Changing a helical minibinder against a putative pre-16S rRNA nuclease

The target is a putative pre-16S rRNA nuclease from Pseudomonadota, possibly one domain of the full protein. Its site combines strands, loops and part of a helix, with a greasy patch bordered by polar side chains.

Target sequence: MSTLAMPDVPSHLHTFLAFDYGLKRTGVAVGSRLLRSAQPQGTIQAVGEARFAPIEARIREWQPDALVVGVPFHPDGASHENTERARKFARQLRGRYRLPVFEVDERYSTTEALQAGAKDADAAAACIILEQFLRNLP

Starting binder, 84 residues: MSEEELEEKILEILEKLKKFLEDDLDDFSNKPILELIEDFVKVVSRFIKRNSDNPEKTLTRIKKLFKIFISEVKNEIEKKKKRR

The complexes described here are computer models, and every outcome is a prediction drawn from them rather than a measurement.

The binder initially meets the site with its third helix. Its Leu65 and Ile68 cover the greasy patch around target Leu34, Leu35 and Trp62. On one side, binder Arg61, Lys64 and Lys67 reach target His14 and the stretch from Glu61 to Asp65. On the other, binder Ser71, Glu72 and Asn75 face target Ser37 and Gln39. Every change is made in the binder, and each mutant is built on and compared with the running best.

Changing lysine 67 to methionine decreases predicted affinity. The lysine hydrogen-bonds to the backbone of target Glu61 and lies against target Trp62. Methionine has a similar reach but no polar tip, which may suit this edge of the site poorly, although the mutant's position is too uncertain to tell. Lys67 stays.

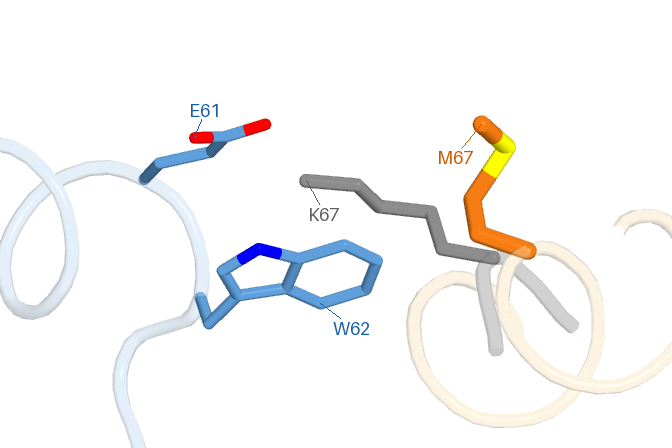
Lysine 67 to methionine near target Glu61 and Trp62, with the old side chain gray, the new one orange and target residues blue. Dashes in these pictures mark polar contacts in a single prediction; the description keeps to bonds found in a majority of the models.

With phenylalanine 69 changed to tyrosine, the ranking is about the same. Phenylalanine only grazes target Leu35, whereas tyrosine rests against it. The closer contact brings no evident benefit, and Phe69 is retained.

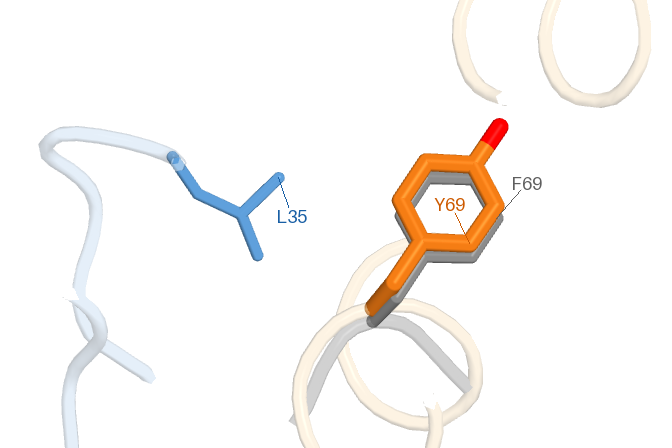
Phenylalanine 69 to tyrosine beside target Leu35.

A mutant combining arginine 61 to glutamine, lysine 67 to valine and asparagine 75 to histidine ranks worse. The original residues touch target His14, Glu61 and Trp62, and Gln39, respectively, so much of the rim is altered at once. The model cannot place the mutant reliably, and no single change can be blamed. All three are dropped.

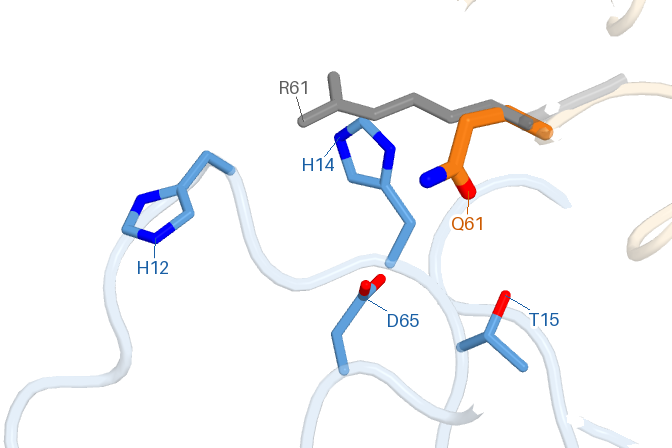
Arginine 61 to glutamine, laid onto the earlier pose, near target His12, His14, Thr15 and Asp65.

Glutamate 72 to methionine is predicted to stabilize the complex. Glutamate hydrogen-bonds to target Ser37 and touches Gln39, while methionine lies against both. Elsewhere, binder Val43 meets target Leu35, binder Arg61 forms a salt bridge with target Asp65, and binder Ser71 hydrogen-bonds to target Gln41. Partly burying a charge is costly, so an uncharged side chain may be worth more here than the lost bond. This mutant becomes the running best.

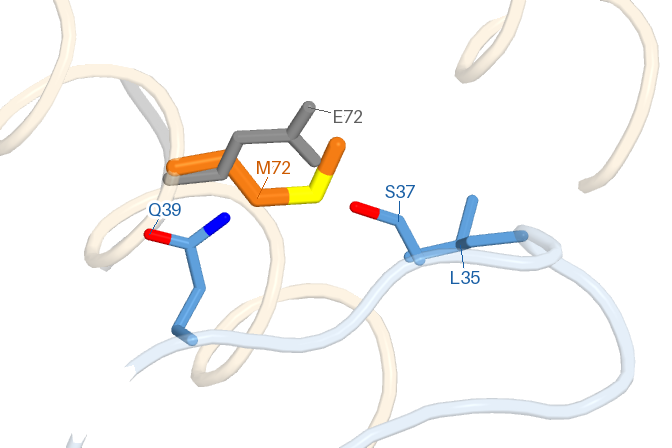
Glutamate 72 to methionine among target Leu35, Ser37 and Gln39.

Isoleucine 68 to valine leaves predicted affinity essentially unchanged. Isoleucine sits against target Val30, Gly31, Ser32 and Trp62. Valine, one carbon smaller, keeps Gly31 and Ser32 and touches Leu35 in place of the others. Either branched hydrophobic residue seems to serve, and Ile68 remains.

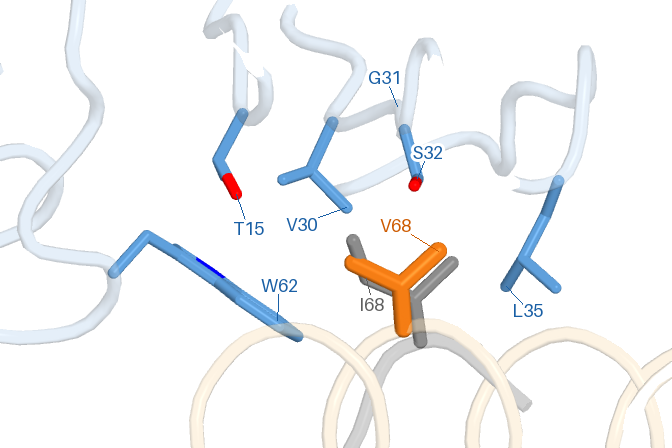
Isoleucine 68 to valine with target Val30, Gly31, Ser32, Leu35 and Trp62.

When lysine 67 goes to asparagine, the modelled interface holds about level. Asparagine still touches target Trp62 but lacks the bond to the Glu61 backbone. That bond therefore looks dispensable in this design, and the earlier methionine result may reflect lost polarity instead. The running best keeps its lysine.

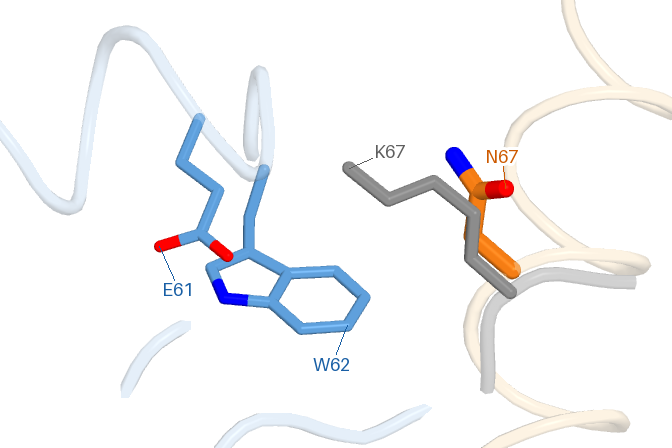
Lysine 67 to asparagine near target Glu61 and Trp62.

Methionine 72 to glutamine also ranks about the same. Glutamine keeps the contact with target Gln39 and gives up Ser37. Since it resembles glutamate without the charge, this suggests that being neutral matters more here than being greasy. Met72 stays.

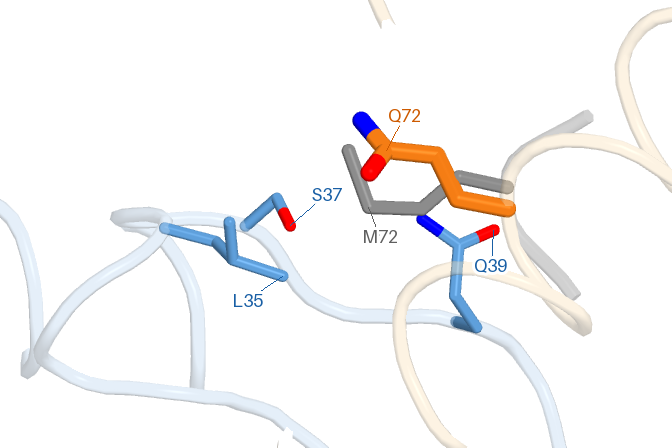
Methionine 72 to glutamine beside target Leu35, Ser37 and Gln39.

Changing isoleucine 68 to asparagine sharply decreases predicted affinity. The isoleucine's fit against target Val30, Gly31, Ser32 and Trp62 gives way to no dependable binding arrangement. Valine is tolerated, so polarity is a likelier problem than size: an amide buried here would shed water and probably find few partners. The change is discarded.

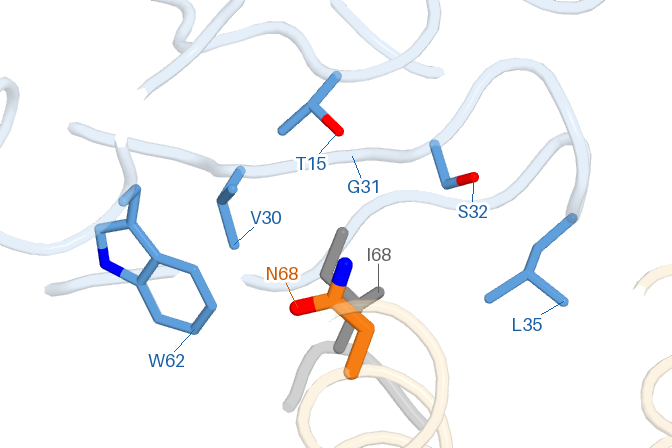
Isoleucine 68 to asparagine, laid onto the earlier pose, with target Val30, Gly31, Ser32, Leu35 and Trp62.

Together, glutamate 7 to leucine, serine 52 to proline and lysine 82 to glutamate increase predicted affinity. Position 7, in the first helix, and position 52, in a loop, make no lasting target contact before or after. Binder Lys82 lies near target Lys119, and glutamate removes that like-charge pairing without forming a steady contact. Relief of repulsion is plausible, though its share cannot be separated. All three changes enter the running best.

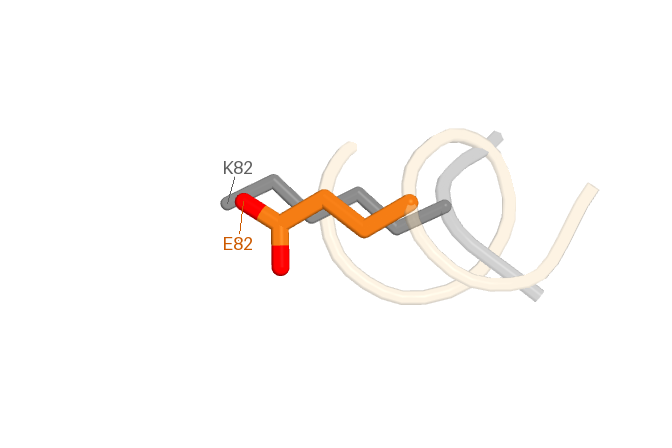
Lysine 82 to glutamate, with the old binder laid onto the new pose and no target residue close enough to draw.

Phenylalanine 47 to leucine, serine 71 to lysine and methionine 72 to aspartate are jointly predicted to destabilize the complex greatly. Beforehand, Phe47 in the second helix rests on target His14 and Leu34, Ser71 bonds to target Gln41, and Met72 touches target Gln39. The mutant cannot be positioned with confidence. A lost ring, a longer side chain at 71 or the return of negative charge at 72 could each contribute. None is kept.

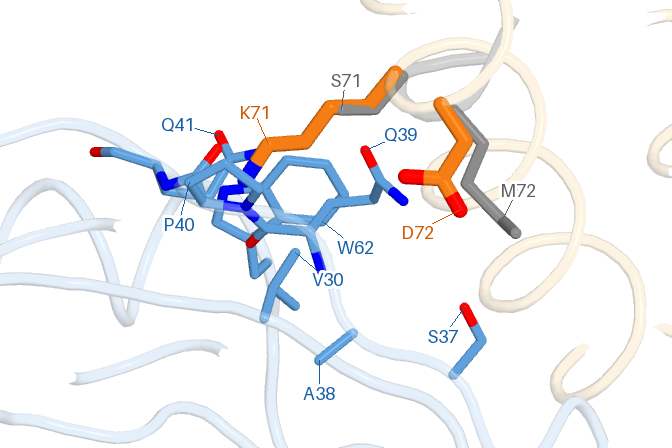
Methionine 72 to aspartate and serine 71 to lysine, laid onto the earlier pose, near target Ser37, Gln39, Gln41 and Trp62.

With leucine 65 to phenylalanine, serine 71 to histidine and asparagine 75 to arginine, the modelled interface deteriorates badly. Leu65 had fitted against target Leu34 and Leu35, while Ser71 and Asn75 had bonded to target Gln41 and Gln39. Every replacement is bulkier, so crowding may explain why no reliable complex emerges. The running best stands.

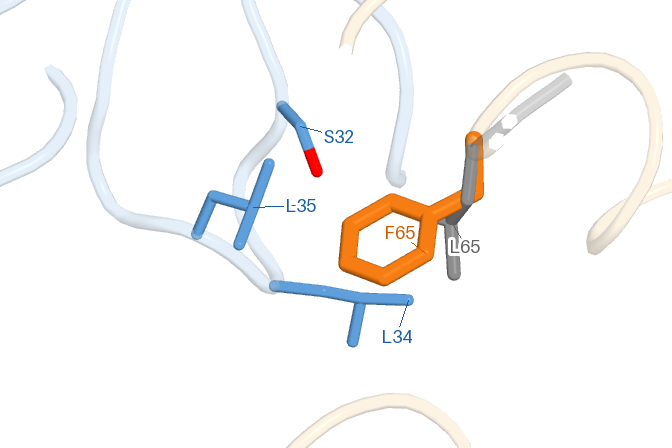
Leucine 65 to phenylalanine near target Ser32, Leu34 and Leu35.

Arginine 61 to asparagine ranks better. The arginine hydrogen-bonds to target His14 and the His12 backbone, lies against His14 and forms a salt bridge with Asp65. Asparagine merely brushes His14 and Asp65. The contacts do not explain the gain, a reminder that visible bonds need not be net contributors. Asn61 is carried forward.

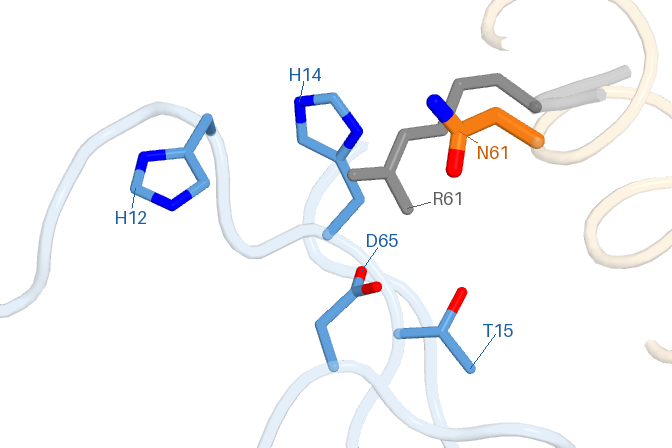
Arginine 61 to asparagine near target His12, His14, Thr15 and Asp65.

Predicted affinity decreases steeply for valine 43 to glutamine, phenylalanine 47 to glutamine and isoleucine 68 to valine. Gln43 keeps target Leu34 but loses Leu35, Gln47 hardly reaches target His14 and Leu34, and Val68 loses target Val30 and Leu35. Binder Lys64 also leaves target Thr15, and new contacts from binder Met72 and Asn75 to target Leu35 and Gln39 do not compensate. Because Val68 alone was neutral earlier, the likelier cause is putting polar glutamines over the target's leucines. The mutant is set aside.

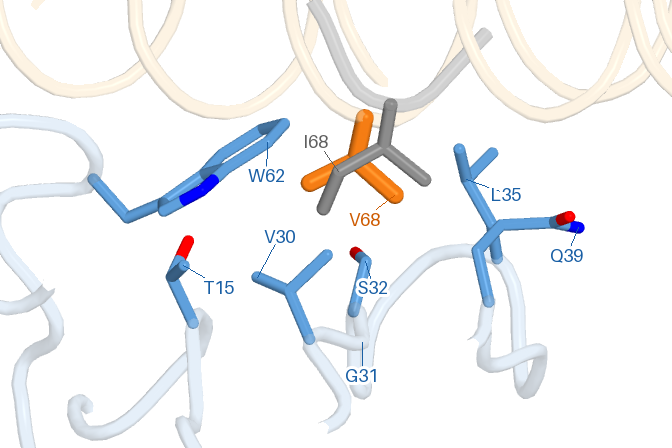
Isoleucine 68 to valine with target Val30, Gly31, Ser32, Leu35, Gln39 and Trp62.

The modelled interface improves with glutamate 4 to glutamine, serine 71 to alanine and lysine 80 to glutamine. Positions 4 and 80 have no persistent target contact in either form. Ala71 rests against target Gln39, as the serine does by this stage, and binder Asn75 regains its hydrogen bond to Gln39. A small, helix-favoring alanine may help seat this end of the helix, but its effect is not isolated. This mutant is the new running best.

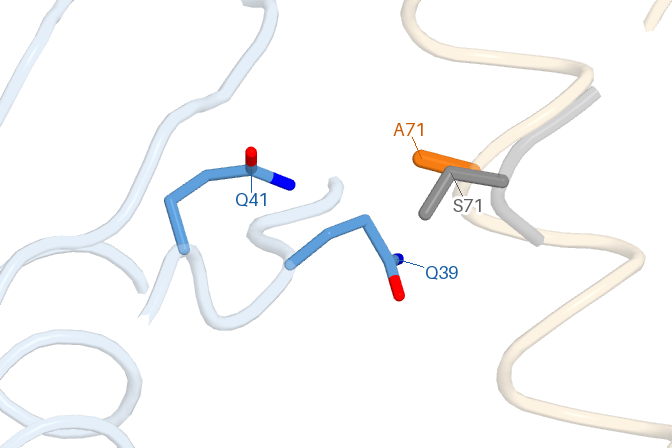
Serine 71 to alanine beside target Gln39 and Gln41.

Combining isoleucine 37 to phenylalanine, lysine 42 to arginine and isoleucine 68 to valine increases predicted affinity. Binder positions 37 and 42, in the second helix, form no stable contact with the target. Val68 keeps target Gly31, Ser32 and Leu35 while letting go of Val30 and Trp62. These contacts offer no clear reason for the gain, and valine alone brought none earlier. All three changes are adopted.

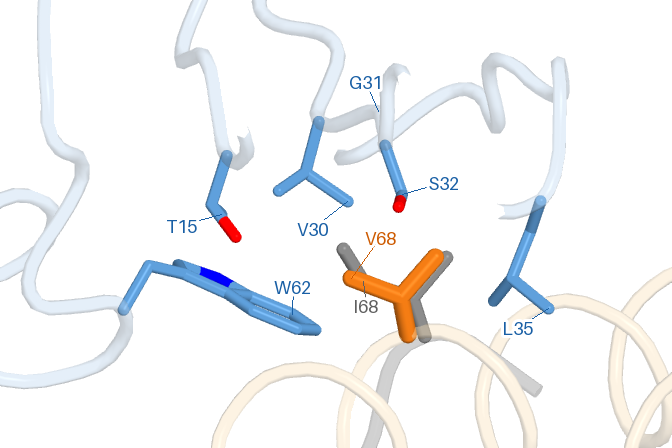
Isoleucine 68 to valine among target Val30, Gly31, Ser32, Leu35 and Trp62.

Aspartate 27 to leucine ranks worse. Neither residue holds a target contact from this binder loop, so the interface does not account for the result. Leucine may suit the loop itself less well, and Asp27 is retained.

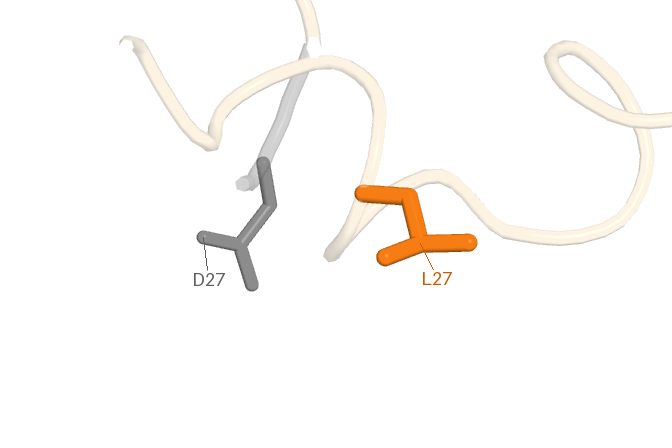
Aspartate 27 to leucine, with the old binder laid onto the new pose and no target residue close enough to draw.

Phenylalanine 20 to leucine, arginine 46 to glutamate and glutamate 56 to lysine together leave the ranking about where it was. These positions, one in each helix, engage the target steadily neither before nor after, which is consistent with the small effect. The running best is unchanged.

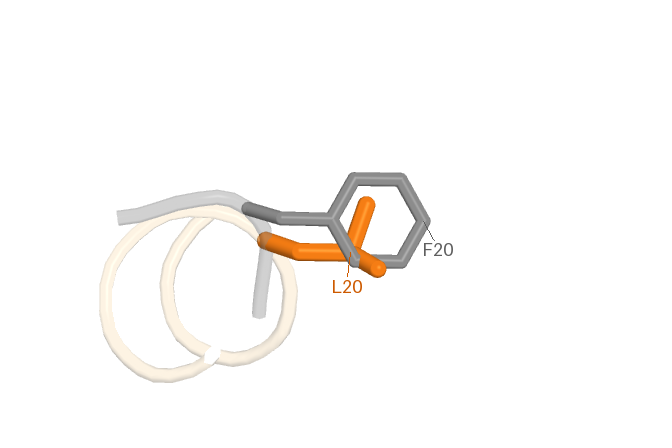
Phenylalanine 20 to leucine, with no target residue close enough to draw.

The best design overall is the mutant that introduced Phe37, Arg42 and Val68. It also carries Gln4, Leu7, Pro52, Asn61, Ala71, Met72, Gln80 and Glu82. It ranks far better than the start, and its interface is modelled with confidence.

Final binder: MSEQELLEKILEILEKLKKFLEDDLDDFSNKPILELFEDFVRVVSRFIKRNPDNPEKTLTNIKKLFKVFIAMVKNEIEKQKERR

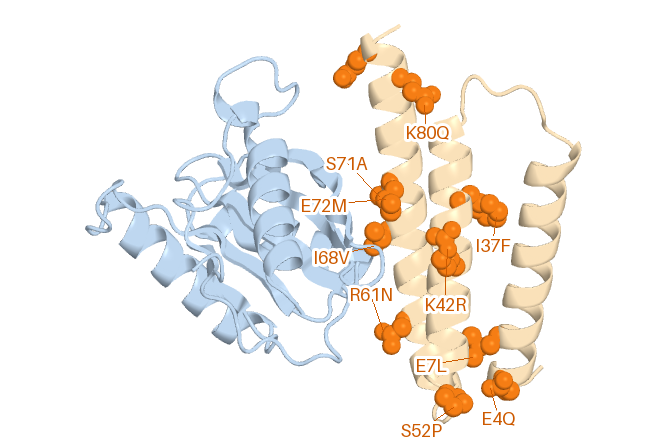
The whole final complex, with the target pale blue, the binder pale orange and side chains that differ from the start as orange spheres.

For this target, the predictions favor a hydrophobic center. Binder Val43, Phe47 and Leu65 cover target Leu34 and Leu35, with Phe47 also reaching His14, and valine or isoleucine at binder position 68 sits over target Gly31 and Ser32. Beside target Gln39, they favor a small residue at 71, uncharged methionine or glutamine at 72, and the hydrogen-bonding Asn75. Polar residues line the rim: binder Lys64 engages target Gln63 and Asp65, binder Glu78 pairs with target Lys119, lysine or asparagine serves at 67, and asparagine is preferred to arginine at 61.

The predictions argue against asparagine at 68, glutamate at 72, methionine at 67 and leucine at 27. With less certainty, because the evidence comes from combined changes, they also discourage polar residues at 43 and 47, bulkier ones at 65, 71 and 75, and a positive charge near target Lys119.